Interviewer: The target is the UPF0102 protein SAMN04488698_101250 from Halobacteroidaceae: MLNKQELGKYGEEIATKYLKENSYQIVQRNYRCRFGEIDIIAYKDNYLIFVEVKTKQNDKFGSPQAEVNLRKQKKLQQLARYYISQNQDQNIDFRFDVIGIMYRGVEDYKLSHLENAFLV

The starting design is an 89-residue minibinder: MELEEEDLEEFRAAKDELRKQLEAVSGKEVEFYVVPKDEVPKKSRQILRKDKPTLVIVIDDPEKDIRDLIEMFEFNLEIVRELRERRRQ

Predicted starting complex, target first:
């Protein structure tokens, strides 16, 4: 049984491994700025991908309460624009992805990758 | 672990509802992929469509684990519903 902090760390590690296996380059993890934070920034095929990782540990799926923060979505959009402006790369496309992980153990988890979850 | 008619109906309902919600958000045709966990590196995809929502579900044995598929669709449905609430503003 993992506490919330440990669960988040394992979920992020699983997501990172998955992204690498799918030929994503990990640019940065746990990026923070005044607009908020993002779990993973990755790069693939001329796309800069801002990834949020959602990890749950349960044998029953059904609680909707803590999945997505609506205020955080607007902050993520500001964060992405800020990150890109600081790098001055105006030709790069970007998108937002969500990786969901249902954790049941080290080798017993289910993963989903929702590509392009925030159409901007 | 035999497929029951009720499980198949629940699976179809969850998939159809998720498709409906994703297409409502995007206005685009949505793609779904189910990939066995041990095949992930071999099935890496290029990013060919810049604006098309795509859901990839990675699971050990999709044909034996239909309850896990239903749970993953329901998990993603909750994620997408929260995204749609933001669009109301």
């Amino acid at each position: 049984m993992l506490n919330k902090q440990e669960l988040g760390k394992y979920g992020e590690e699983i997501a990172t491994k998955y992204l690498k296996e799918n030929s994503y380059q990990i640019v940065q993890r746990n990026y923070r700025c005044r607009f908020g934070e993002i779990d993973i920034i990755a790069y693939k095929d001329n796309y800069l991908i801002f990834v949020e990782v959602k990890t749950k540990q349960n044998d029953k799926f059904g609680s909707p309460q803590a999945e997505v923060n609506l205020r955080k979505q607007k902050k993520l959009q500001q964060l992405a624009r800020y990150y890109i402006s600081q790098n001055q790369d105006q030709n790069i496309d970007f998108r937002f992805d969500v990786i969901g992980i249902m954790y049941r153990g080290v080798e017993d988890y289910k993963l989903s990758h929702l590509e392009n979850a925030f159409l901007v | 672990m035999e497929l029951e008619e009720e499980d198949l109906e629940e699976f179809r309902a969850a998939k159809d509802e998720l498709r409906k919600q994703l297409e409502a958000v995007s206005g685009k045709e949505v793609e779904f992929y189910v990939v066995p966990k041990d095949e992930v590196p071999k099935k890496s995809r290029q990013i060919l469509r810049k604006d098309k929502p795509t859901l990839v579900i990675v699971i050990d044995d999709p044909e034996k684990d239909i309850r896990d598929l239903i749970e993953m669709f329901e998990f993603n449905l909750e994620i997408v519903r929260e995204l749609r609430e933001r669009r109301r503003q």

Where does it sit?

Designer: Its second strand pairs with the target's strand from L111 to E115. Its third helix lies across the target's sheet, near V98, M102 and S112, and its second helix approaches target N22. All structures and binding outcomes here are computed, not measured.

Interviewer: The first trial combines L22A and L83I. What is the expected affinity change?

Designer: An increase. In the binder's first helix, position 22 trades target L114 for V120. In its third helix, position 83 moves from target V68 and F118 to A117 and V120. Binder P53 also reaches V120, and S26 hydrogen-bonds to the target's L119 backbone. The target's nonpolar tail may fit better, though neither mutation can take sole credit. Both carry forward.

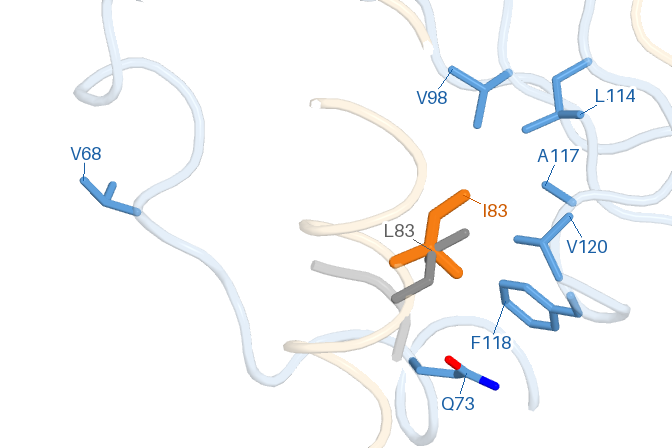
L83I near target V68, A117, F118 and V120, with the old side chain gray, the new one orange and target residues blue. Here and below, any dashes link polar atoms that lie close in one sampled model; a bond that most other predictions lack is treated as absent in the text.

Interviewer: Next come L55M and Q89K. Is the prediction better, worse or a tie?

Designer: Much worse. Position 55, in the pairing strand, still touches target L114, and the terminal lysine finds target L70 where glutamine had no steady partner. However, binder A22 and S26 lose their new contacts with the target's tail. The more flexible methionine may support that region less well, but its effect can't be separated from the lysine's.

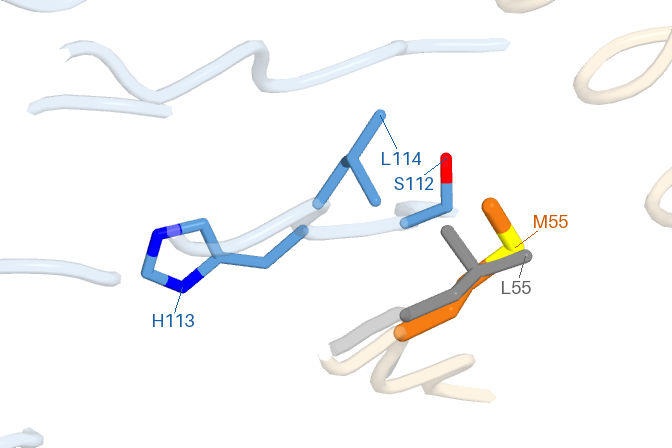
L55M beside target S112, H113 and L114.

Interviewer: Would you keep S44M or drop it?

Designer: Keep it; predicted binding improves. Serine in the binder's second helix only grazes target N22, whereas methionine rests against both N22 and Y18. Its longer, nonpolar side chain probably covers a surface serine can't reach. Elsewhere, binder K37 gains a hydrogen bond to target Y109 and E71 a salt bridge to target K110, while V40 and L48 lose contacts. With L22A, L83I and S44M, this is the best design so far.

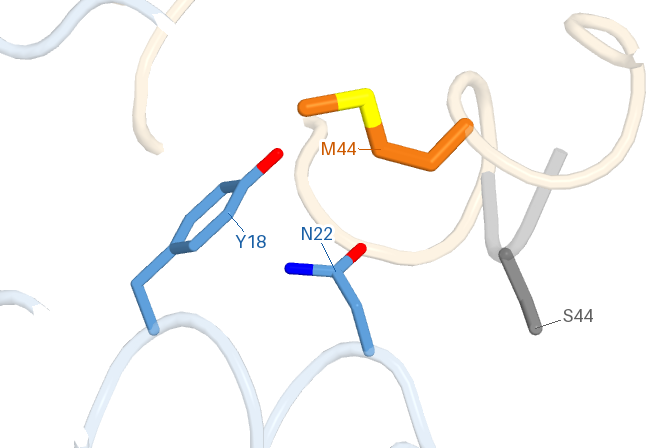
S44M with target Y18 and N22, the old binder laid onto the new pose.

Interviewer: Do F75L and E78L together leave binding better or worse?

Designer: Far worse, by prediction. In the third helix, F75 spreads over target K54, K56, G100, I101 and M102, and leucine retains only K56 and G100. Glycine has no side chain, so it probably leaves room that a broad ring fills well. Replacing binder E78 removes a like-charge approach to target E67, but also a salt bridge to K56. Either mutation could account for the decline.

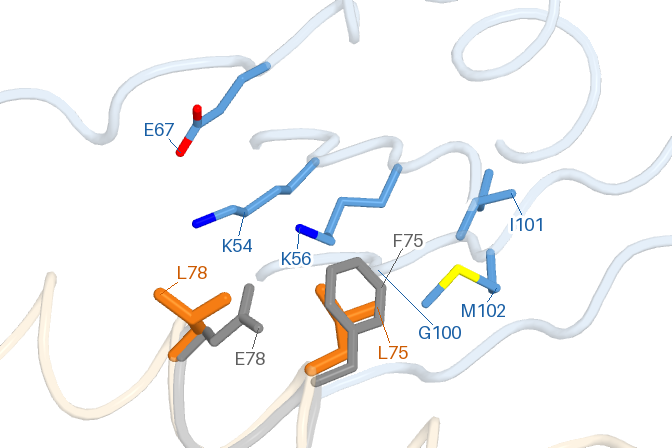
F75L and E78L among target K54, K56, E67, G100 and M102.

Interviewer: How should T54R with M72N compare with the best design so far?

Designer: Binding is likely severely impaired, and no reliable bound arrangement emerges. Binder T54 normally pairs through its backbone with target E115, while M72, in the third helix, lies against target K110, L111 and S112. Threonine suits a strand and methionine suits a covered surface, so either replacement could be disruptive.

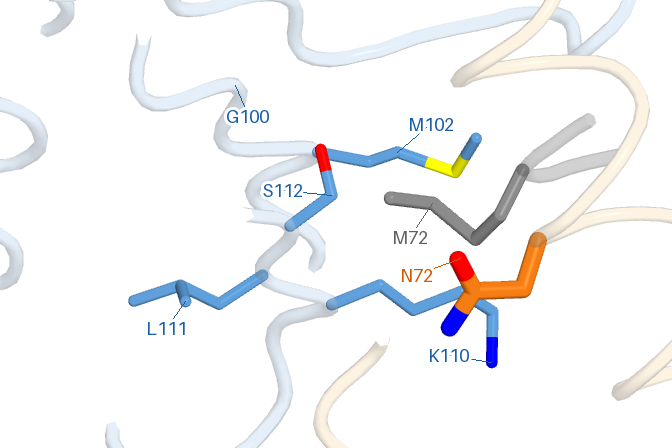
M72N near target M102, K110, L111 and S112.

Interviewer: Do E71Q and R87L make this a better binder?

Designer: No, a worse one in the model. Both sit in the third helix. E71 touches target M102 and forms salt bridges with R104 and K110; neutral glutamine instead hydrogen-bonds to N58 and the G62 backbone. Binder R87 donates hydrogen bonds to the backbone of target F118 and V120, which leucine cannot do. With charged contacts lost at both positions, the cause is unresolved.

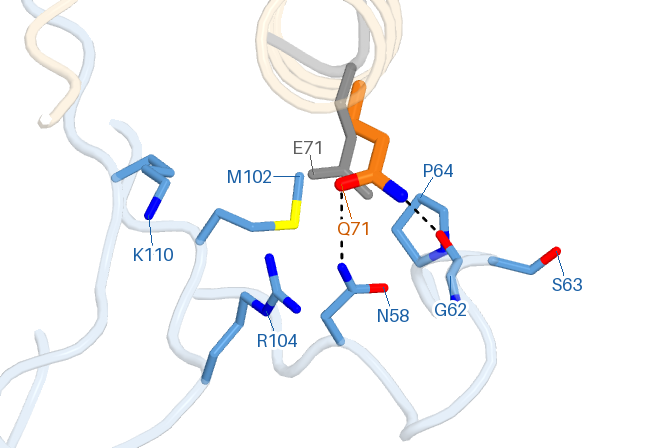
E71Q with target N58, G62, M102, R104 and K110.

Interviewer: What affinity change is expected from V56T and V58Y?

Designer: A large decrease. These binder strand positions keep their backbone hydrogen bonds to target H113 and L111, and the tyrosine even adds a hydrogen bond to target Y18. But binder M44 loses both Y18 and N22. The bulky ring may displace the methionine, or threonine's hydroxyl may be unwelcome where valine sat.

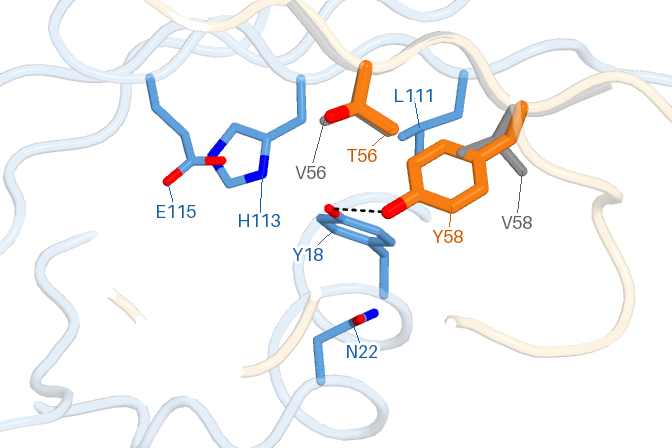
V56T and V58Y near target Y18, N22, L111 and H113.

Interviewer: How would you label K28I with V56Y: better, worse or a tie?

Designer: Predicted to be much worse. The binder's loop residue K28 leans on target L119, while isoleucine finds no steady partner. Tyrosine at 56 keeps the backbone bond to target H113 and touches E115, but the binder shifts and its K37 loses the hydrogen bond to target Y109. The ring may be too large here, although the loop mutation could contribute.

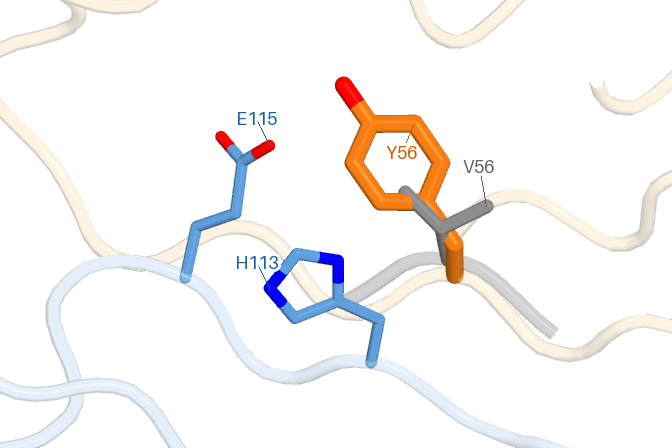
V56Y beside target H113 and E115.

Interviewer: Would you keep or drop P53A with E71N?

Designer: Drop the pair; predicted binding suffers. P53, just before the binder's pairing strand, touches target L119 and V120, whereas alanine meets N116. Asparagine at 71 retains target M102 but has no charge for salt bridges with R104 and K110. Nearby binder loops make new contacts with the target's tail, which apparently don't compensate.

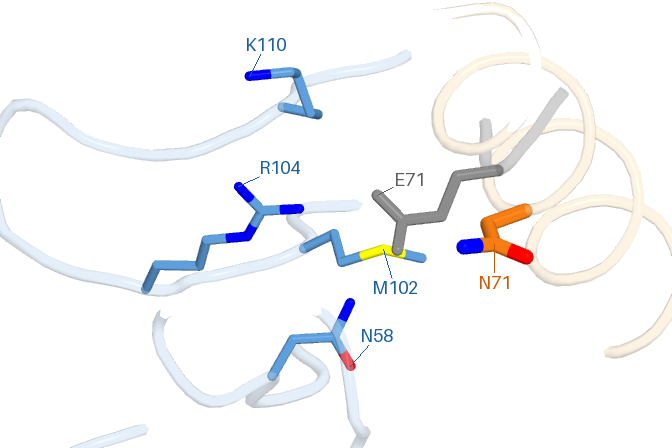
E71N with target N58, M102, R104 and K110.

Interviewer: Does R87L alone leave binding better or worse?

Designer: Worse, as modelled. Leucine touches target Q73 but gives up arginine's hydrogen bonds to the F118 and V120 backbone, and binder P53 loses target L119. Arginine probably helps hold the tail in place. Since this mutation is costly by itself, the earlier pairing doesn't show that E71Q is harmful.

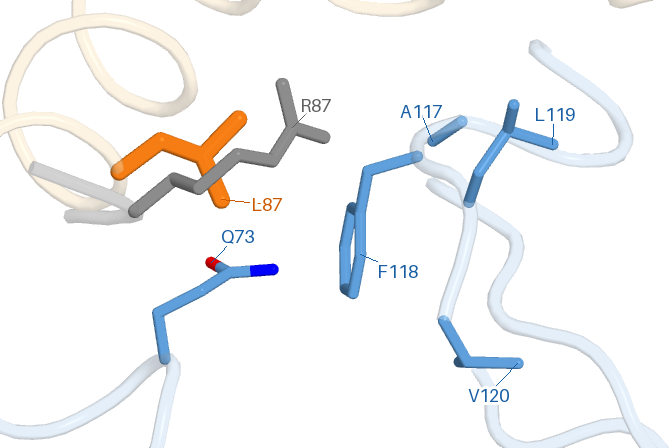
R87L near target Q73, F118, L119 and V120.

Interviewer: What is the expected outcome of I79V with R87I?

Designer: Likely much weaker binding than the best design so far. In the third helix, valine keeps isoleucine's partners, target K54 and V98, though its smaller side chain may fill the space less well. Isoleucine at 87 behaves like leucine, touching target Q73 and losing the tail hydrogen bonds. That fits a need for a donor there, but doesn't explain why this decline is larger.

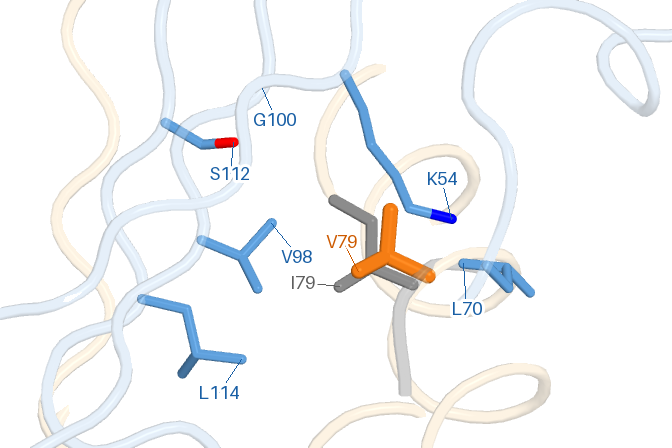
I79V among target K54, L70, V98 and L114.

Interviewer: Does M72N by itself make a better binder?

Designer: No, the prediction is far worse, with no dependable placement on the target. Asparagine is shorter and more polar than methionine, so it probably covers the target's K110 to S112 stretch poorly and buries an amide without good partners. This mutation is enough to reproduce the result seen with T54R, whose own effect remains unknown.

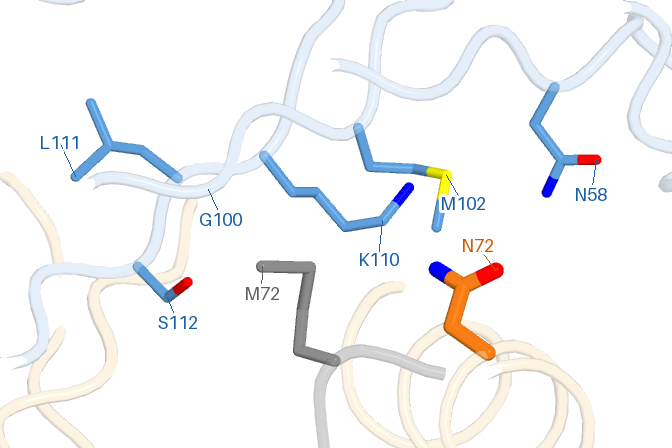
M72N near target M102, K110, L111 and S112, with the variant laid onto the earlier design's pose.

Interviewer: What is the expected affinity change for F75D with I79Y?

Designer: A steep decrease, and the model can't settle on a complex. Aspartate replaces the ring over target G100, I101 and M102 with a small charged group, which is costly to bury. One helical turn away, tyrosine may crowd target K54 and V98, where isoleucine fits. Either explanation is plausible.

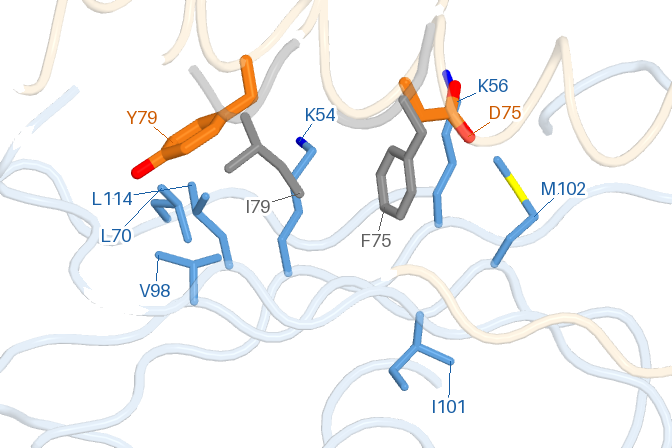
F75D and I79Y near target K54, K56, V98 and M102, with the variant laid onto the earlier design's pose.

Interviewer: Is M72Q predicted to be better, worse or a tie?

Designer: Far worse, again without a trustworthy binding position. Glutamine is close to methionine in length, so shortness alone is unlikely to explain the asparagine result. The surface around target L111 and S112 seems to need a nonpolar side chain.

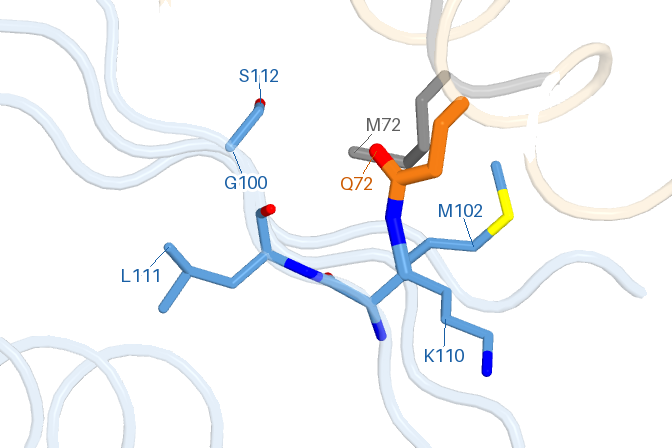
M72Q near target G100, M102, K110, L111 and S112.

Interviewer: Would you keep M72L with N76D?

Designer: Drop them; predicted binding suffers greatly. Leucine does preserve the complex, retaining methionine's partners and adding target M102, which fits a nonpolar preference. Aspartate, a turn along the binder's helix, keeps asparagine's hydrogen bond to target S112. The salt bridge to target K110 passes from binder E71 to D60. These contacts don't explain so large a loss; a buried charge at 76 or leucine's branched shape might.

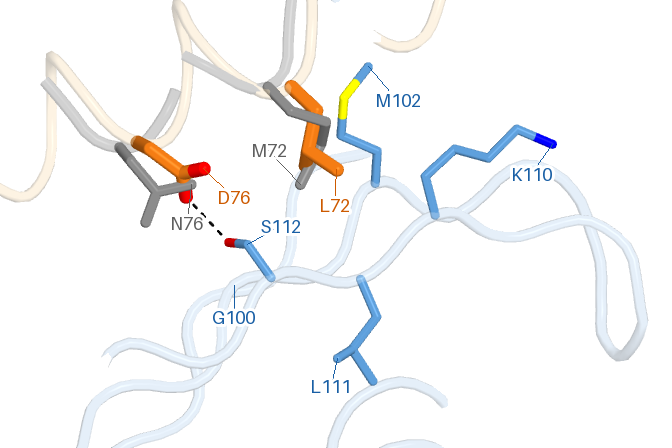
M72L and N76D beside target M102, K110, L111 and S112.

Interviewer: Does P53A alone leave binding better or worse than the best design so far?

Designer: Much worse, by prediction. Alanine again trades target L119 and V120 for N116, and binder M44 loses target Y18 and N22. Proline's rigid ring may both support the tail and shape the entry to the strand. The decline is larger than with E71N included, so that earlier loss can't be pinned on E71N.

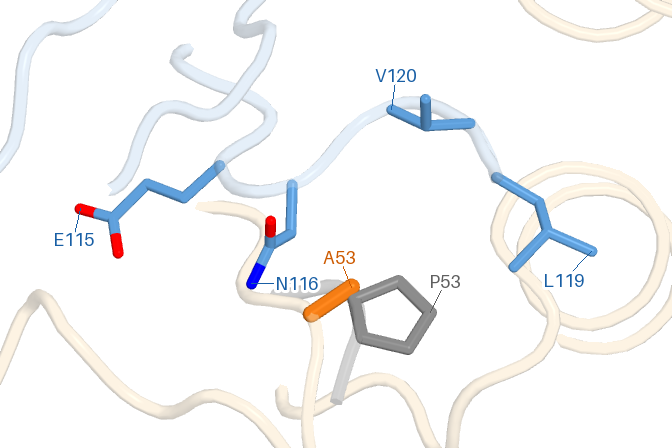
P53A near target N116, L119 and V120.

Interviewer: Which design comes out best overall?

Designer: The one carrying L22A, L83I and S44M, which has a confidently modelled interface and is predicted to bind far better than the start: MELEEEDLEEFRAAKDELRKQAEAVSGKEVEFYVVPKDEVPKKMRQILRKDKPTLVIVIDDPEKDIRDLIEMFEFNLEIVREIRERRRQ

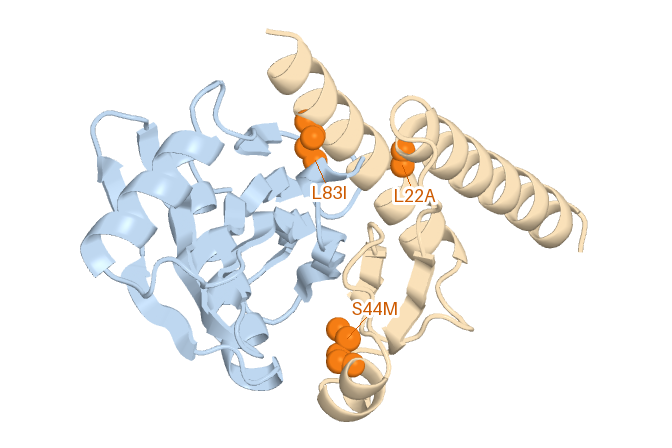
The final complex, with the target pale blue, the binder pale orange and side chains that differ from the start as orange spheres.

Interviewer: What does this target want from a binder?

Designer: The predictions favor a strand paired with target L111 to E115, backed by nonpolar side chains on the neighboring helix. The clearest evidence supports methionine at binder 72 against the target's sheet, methionine at 44 over target Y18 and N22, and, at the target's tail, proline at 53 and hydrogen-bonding arginine at 87.

Paired mutations suggest, less firmly, keeping the binder's aromatic F75, its aliphatic L55, V56, V58 and I79, and neutral N76, with A22 and I83 together near target V120. Binder E71 and E78 complement the target's positive charges, but neither is shown to be essential. The predictions argue against polar amides at 72, alanine at 53 and aliphatic replacements at 87, and more tentatively against bulky rings in the pairing strand or new charges at 75 and 76.